The target was a DUF5642 domain-containing protein from Actinomadura.

Target sequence: MKKMVSFRAMPVAMLITVTSVTAACGNGGGEVTAAPQNETARPGATAGLDTHHPENAAFFERFRMPNALLVGPPENLAAGADAATAVIVAEVADVRRTRVVGPPEARVPMTGVVLRPVETLHGKLRPELKDVVVEFPGEATVDSPDSIAALRASLPQGKAVWFLRWQGTPPPTSKPGAGPIPQESRKFYGVVSLDGGMFVQGPENVVSPIAADSGETAGPPTMRKAGERFDKLSELAKRVRALD

Starting binder sequence: MKKKLTKKQKKVIKKLIKASNPDISEKYLDYIIKKLSKKKKEGDLSNVIIMLEYKDGNFFMQFYEEEDKLIINYYSIDSSGRIYKEKIKVKDDD

Predicted complex (target, then binder):
Amino acid sequence: MKKMVSFRAMPVAMLITVTSVTAACGNGGGEVTAAPQNETARPGATAGLDTHHPENAAFFERFRMPNALLVGPPENLAAGADAATAVIVAEVADVRRTRVVGPPEARVPMTGVVLRPVETLHGKLRPELKDVVVEFPGEATVDSPDSIAALRASLPQGKAVWFLRWQGTPPPTSKPGAGPIPQESRKFYGVVSLDGGMFVQGPENVVSPIAADSGETAGPPTMRKAGERFDKLSELAKRVRALD
Amino acid sequence: MKKKLTKKQKKVIKKLIKASNPDISEKYLDYIIKKLSKKKKEGDLSNVIIMLEYKDGNFFMQFYEEEDKLIINYYSIDSSGRIYKEKIKVKDDD
């Protein structure tokens, strides 16, 4: 007696995709201390933070994981910042395929969102990396090779706040058979959580468009809920800047 | 007609989550269990994936319902891409 309907609800490829994002979110901040980054802000760095761009949400919603119930997101913005290598204000410059992960029978393409940093609010980006590339599970919402072209045709405008963790940071490994972190992971960041790892200005308040539960207020505190209580993204950025 | 999670089923799920996320607060754990129990009552439990966004967060749980029991699949993937699966069966009786 087979439960074939259940297999159609969760393909193996989705597990591999989620694993990459989870590993990026699961490690504490570690050695990078908050630097005096206020002096490195570009002129006009916060200009336009509070501008709502309706197309921004549509772009980022394509990275949502709607059937996932997340366990262990940071409880607030300070915890999210502590988990991050850096928290930055950035614009999206490009989107591309970065790599394919997983075994030959369950290969998962990864999508990289290429950021143009505007300001570091907390922590420090890896100085050896020329590019800030944030990996997401590649085709959670799109099934074809044309998905990158569609994403590139609709790049979001304006600035967002990103809580990033360098993917070269080793996670604590507690299970037998775990191998080393792939060397290519050293090229990329991930968001600290799919539940509030980045924020944009919404029409009425700050939103995290990558979160499947965006707008939800029930349940225990998370960094997403804390961020979404801000009316203006600039005030969220100010709060994170003050953590230093 | 679907039923909520039994007391034994809740206990097993909590134990599995704590084994992979030992720092989870009891309030957050109870919240997760409440949502899963609601999904089971609504007949939607097989559509839910628990994703552990913790330090060893390579683990996922899926749920299947059989005639008189709940099937819980653990999935883990190591950095070489190998997939580990464990299947746990918990009867519907308390």

All structures and outcomes here were computed rather than measured, so every statement about binding is a prediction.

The first variant, I17M, had weaker predicted binding than the starting design. In the binder's first helix, I17 had only grazed the target's V71, and with methionine the binder could not be placed reliably. So slight a contact hardly explains the loss, though the branched isoleucine may have supported the binder's own fold.

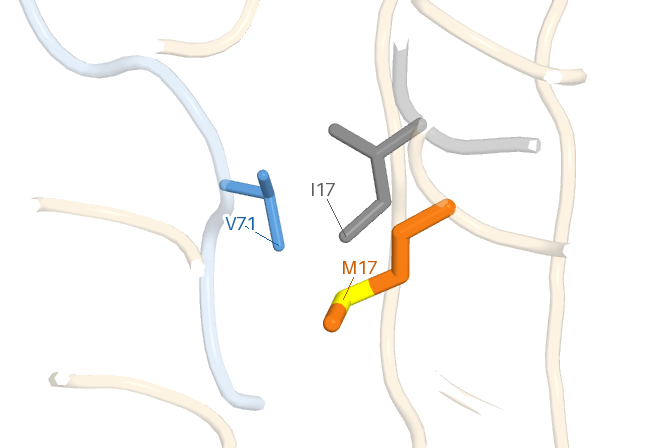
I17M near the target's V71, with the old side chain gray, the new one orange and target residues blue. The close-ups each come from a single predicted structure, whose polar contacts are dashed; the text goes by what most predictions agree on, which may be fewer bonds.

G57D left predicted binding about the same. The loop glycine had brushed the target's T22, whereas aspartate formed a salt bridge with the target's K175. Elsewhere, the binder's Y54 gained a contact and its I32 lost one. The new charge pair brought no net benefit, and the starting design remained the parent.

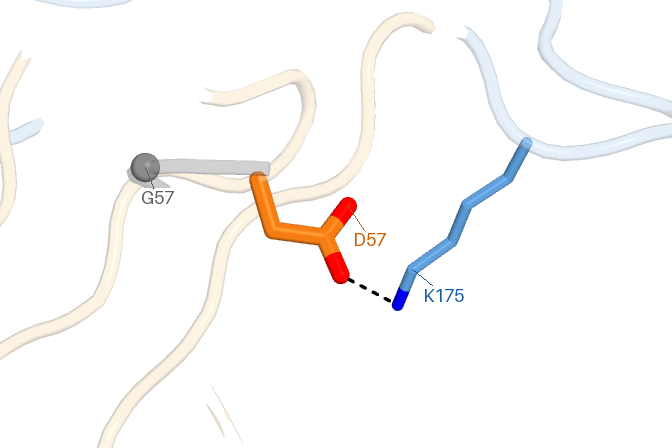
G57D and the target's K175, with the old binder overlaid on the new pose.

With I50E, predicted binding became much weaker. I50, in the binder's first strand, had lightly touched the target's L69 and V71, and the variant had no dependable pose. A charge was probably hard to accommodate in such hydrophobic surroundings.

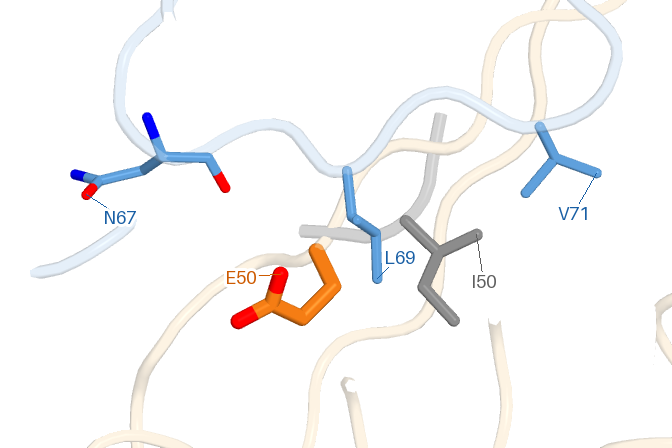
I50E near the target's N67, L69 and V71, with the variant overlaid on the parent's pose.

Combining Y54L and R82H made no appreciable difference to predicted binding. At loop position 54, leucine replaced tyrosine's glancing contacts with packing against the target's T22, G72, P73 and P74. In the fourth strand, histidine lost arginine's hydrogen bond to the backbone of the target's G177. The effects may have cancelled, or both may have been small, and neither substitution was kept.

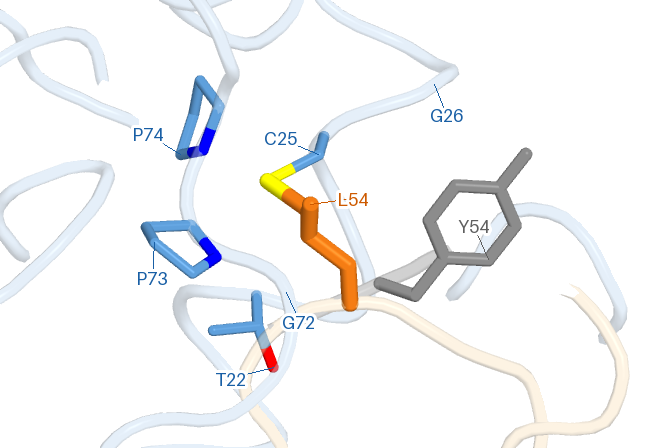
Y54L beside the target's T22, G72, P73 and P74.

F60M with S79F weakened predicted binding. In the second strand, F60 had rested against the target's L15 and V18, while methionine reached P11 and L15. The loop residue S79 gave up a hydrogen bond to the backbone of the target's G179, and phenylalanine met P171 instead. Either the lost ring at 60 or the added bulk at 79 could have been responsible.

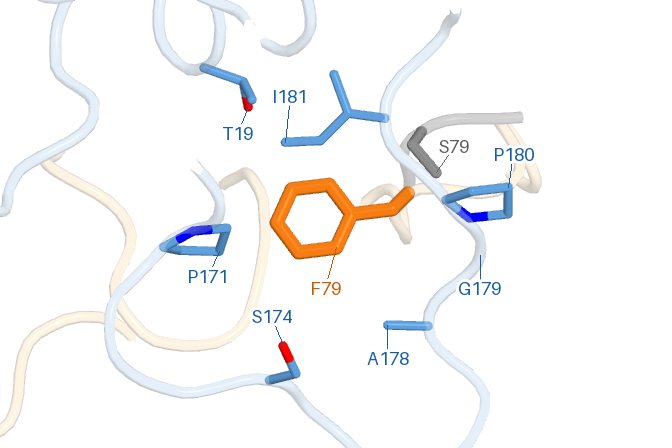
S79F near the target's P171, A178, G179 and P180.

Predicted binding was far weaker for I49M with M51Q. Both original residues had made backbone hydrogen bonds that paired the binder's first strand with the target, I49 with N67 and L69, and M51 with L69 and V71. M51 had also lain against the target's V18 and L70. The variant could not be positioned with confidence. Backbone bonds do not require a particular side chain, but losing a strand-favoring isoleucine or putting a polar amide beside L70 may have undermined the pairing.

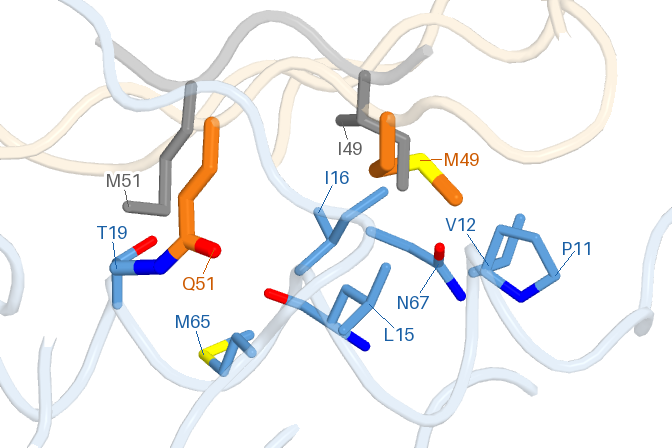
M51Q and I49M with the target's P11, V12, L15, M65 and N67.

The pair I32W and N47T gave weaker predicted binding. In the second helix, tryptophan extended isoleucine's contact with the target's L69 to L70 and V71, while loop position 47 still only skimmed the target's N67. The binder's E53 lost its packing against the target's L70, so the large ring may have crowded the interface.

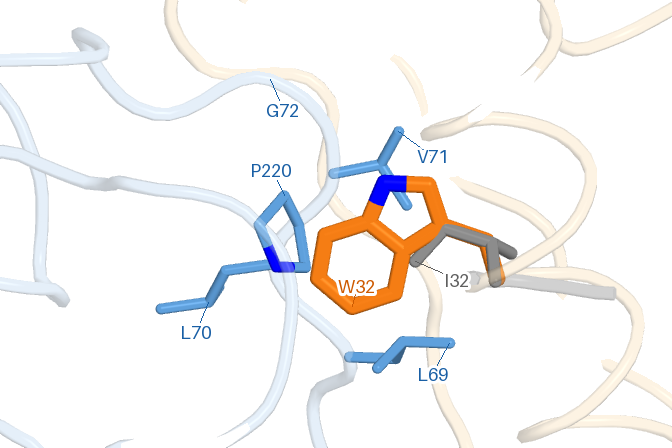
I32W beside the target's L69, L70 and V71.

Predicted binding was essentially unchanged by Q62G with I77L. Position 62, in the second strand, had no lasting target contact before or after. In the third strand, I77 had leaned on the target's I16 and T19, whereas leucine just reached G102 and P103. The binder's N58 also lost touch with T19, suggesting that these contacts contributed little.

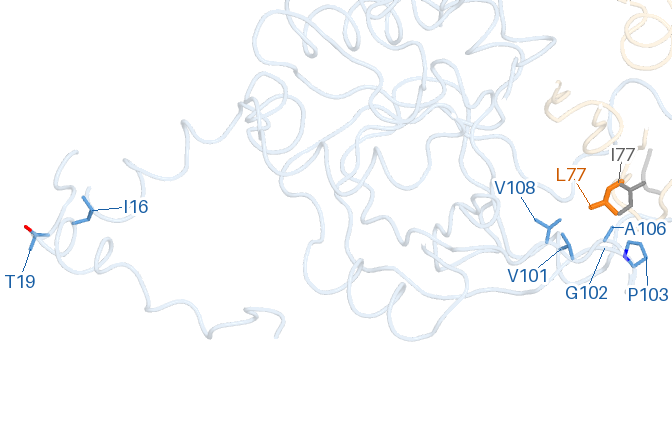
I77L among the target's I16, T19, G102 and P103.

E66K made predicted binding weaker. Neither side chain at this second-strand position touched the target consistently, so the contacts do not explain the result.

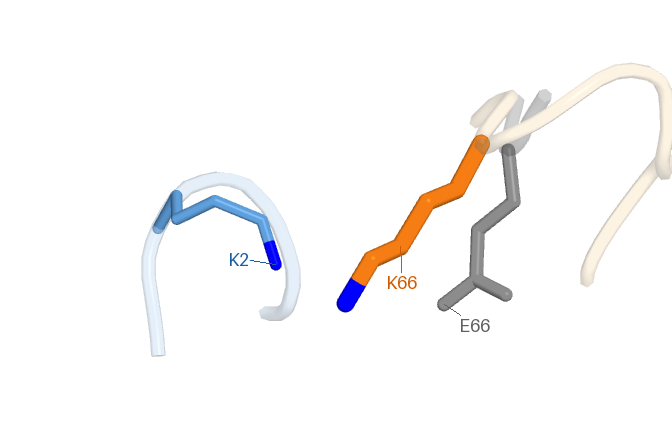
E66K and the target's K2, with the old binder overlaid on the new pose.

L52F strengthened predicted binding and became the new parent. Just beyond the first strand, phenylalanine lay against the target's V71, as leucine had. The pose shifted, and the binder lost the contact from its I77 to the target's I16 and the hydrogen bond from its S79 to G179. The broader ring may have seated the binder better against the hydrophobic valine.

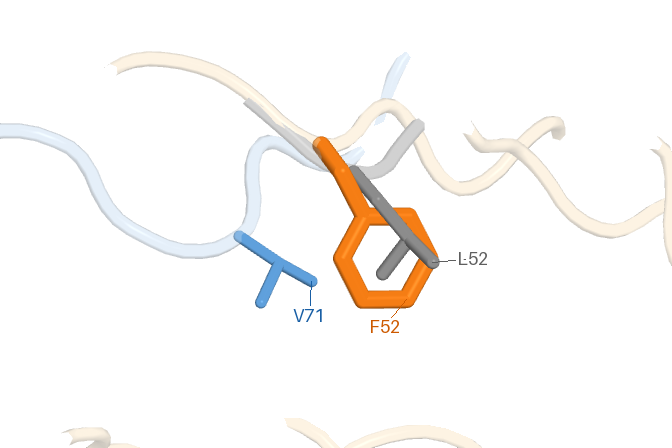
L52F beside the target's V71.

Against this parent, K27Y with Y31W was predicted to bind more weakly. In the second helix, tyrosine at 27 gained a contact with the target's P220, while tryptophan at 31 kept P220 but lost G219. The binder moved, and its K35 left the target's L69. Aromatic rings often stack well on proline, but these two together may have displaced the helix.

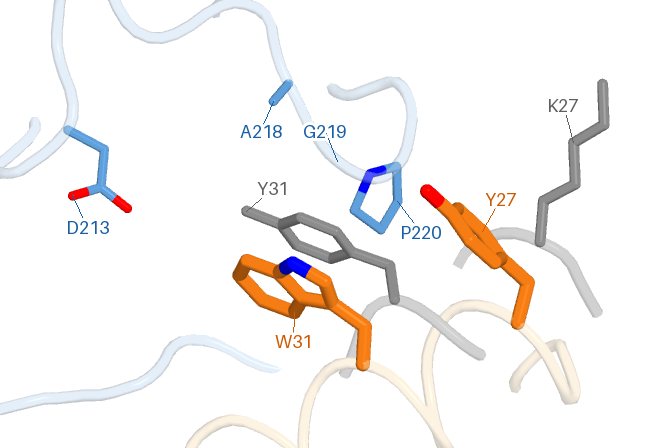
Y31W and K27Y near the target's D213, G219 and P220.

Weaker predicted binding also followed L36Q with F52I. Glutamine in the second helix kept leucine's contact with the target's L69 and added a hydrogen bond to the N67 backbone, while isoleucine at 52 touched both L69 and V71. The pose changed and new contacts formed, but the binder's K35 and V48 lost L69, and its I49 lost the backbone bond to N67. The result fitted a preference for a ring at 52, although L36Q could also have contributed.

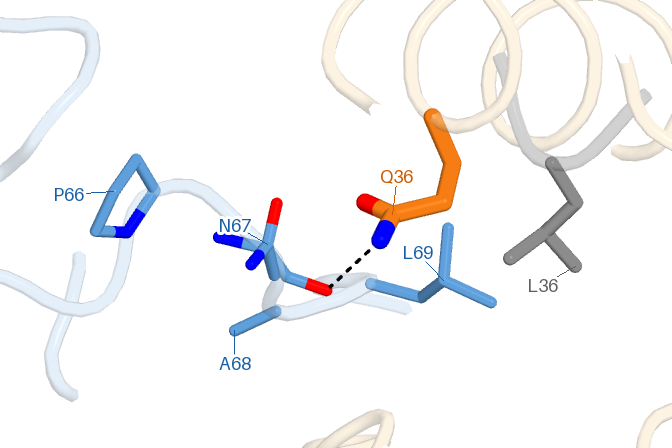
L36Q near the target's N67, A68 and L69, with the old binder overlaid on the new pose.

I49R with E53K left predicted binding much weaker. Arginine preserved the strand's backbone bonds but lost isoleucine's packing against the target's A68. The loop residue E53 had contacted the target's L70 and hydrogen-bonded to S193 and the backbones of V71 and L194. In the shifted pose, lysine lost all of these and met the target's M14. Lysine cannot accept hydrogen bonds as a carboxylate does, a plausible cause that could not be separated from I49R.

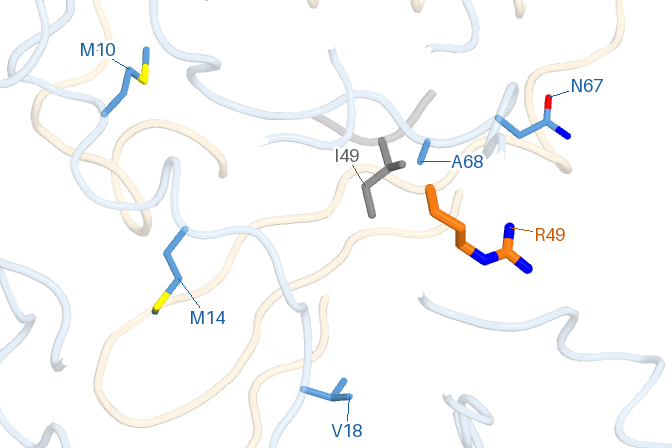
I49R near the target's M10, M14, N67 and A68.

On its own, M51Y weakened predicted binding. Tyrosine retained the backbone bonds to the target's L69 and V71 and the contact with L70, but lost methionine's contact with M65 as the pose moved. Together with the earlier glutamine variant, this suggested that a flexible, nonpolar side chain suited the site.

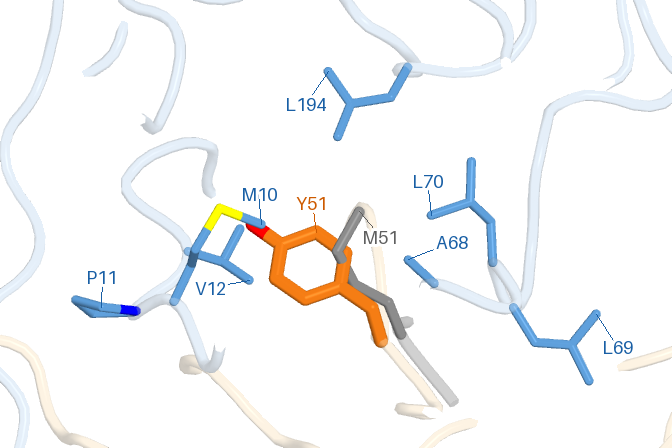
M51Y among the target's A68, L69, L70 and L194.

For K35L with Y64F, predicted binding was far weaker. Leucine in the second helix still touched the target's L69 but could not make lysine's salt bridge with D213. In the second strand, Y64 had grazed the target's R8 and M10, whereas phenylalanine settled against V5 in an altered pose. The lost salt bridge was a reasonable suspect, though it was never tested alone.

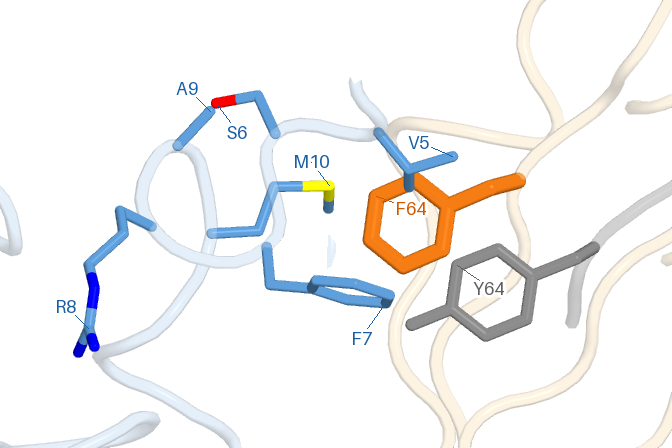
Y64F near the target's V5, R8 and M10.

V48T with D56V made predicted binding much stronger, and both loop substitutions were kept. Threonine contacted the target's L69, as valine had. Position 56 exchanged a faint contact with the target's V71 for equally light ones with P171, T173 and K175. As the pose shifted, the binder's K55 met the target's G72 and formed a backbone hydrogen bond with T173, and its Q62 reached V12, while its E53 lost the backbone bond to V71. The gain may have come from reseating the loop, but neither substitution could be credited alone.

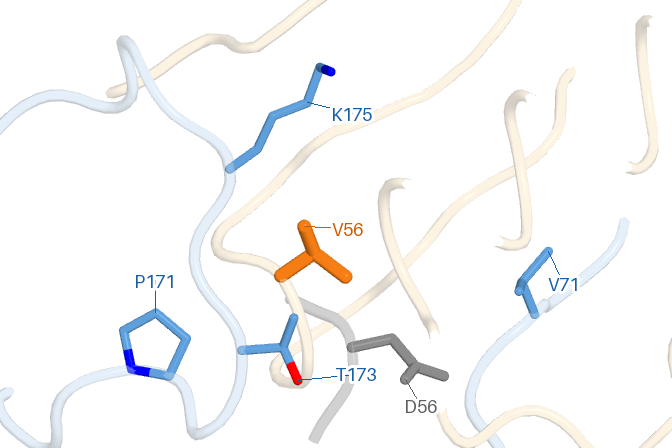
D56V near the target's V71, P171, T173 and K175.

The best design carried V48T, L52F and D56V. It had a confidently modelled interface and much stronger predicted binding than the start.

Final binder sequence: MKKKLTKKQKKVIKKLIKASNPDISEKYLDYIIKKLSKKKKEGDLSNTIIMFEYKVGNFFMQFYEEEDKLIINYYSIDSSGRIYKEKIKVKDDD

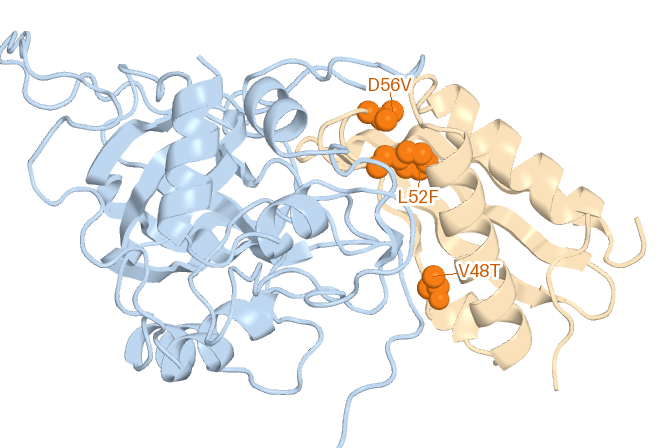
The final complex, with the target pale blue, the binder pale orange and the side chains changed from the start as orange spheres.

The predictions favored a binder that paired its first strand with the target's N67 to V71 and covered that segment with nonpolar side chains: isoleucines at 49 and 50, methionine at 51 and phenylalanine at 52. Around this core, they favored retaining the binder's E53 to hydrogen-bond with the target's S193 and L194, K35 opposite D213, and Y28 and Y31 against P220, though none was tested singly. Threonine at 48 and valine at 56 were favored as a pair, with the neighboring K55 bonded to the target's T173. The predictions disfavored a negative charge at 50, tyrosine at 51, and the indirect changes I17M and E66K. With less certainty, they also argued against positive charges at 49 and 53, glutamine at 51, and tryptophan at 31 or 32. Extra contacts alone were a poor guide to stronger predicted binding.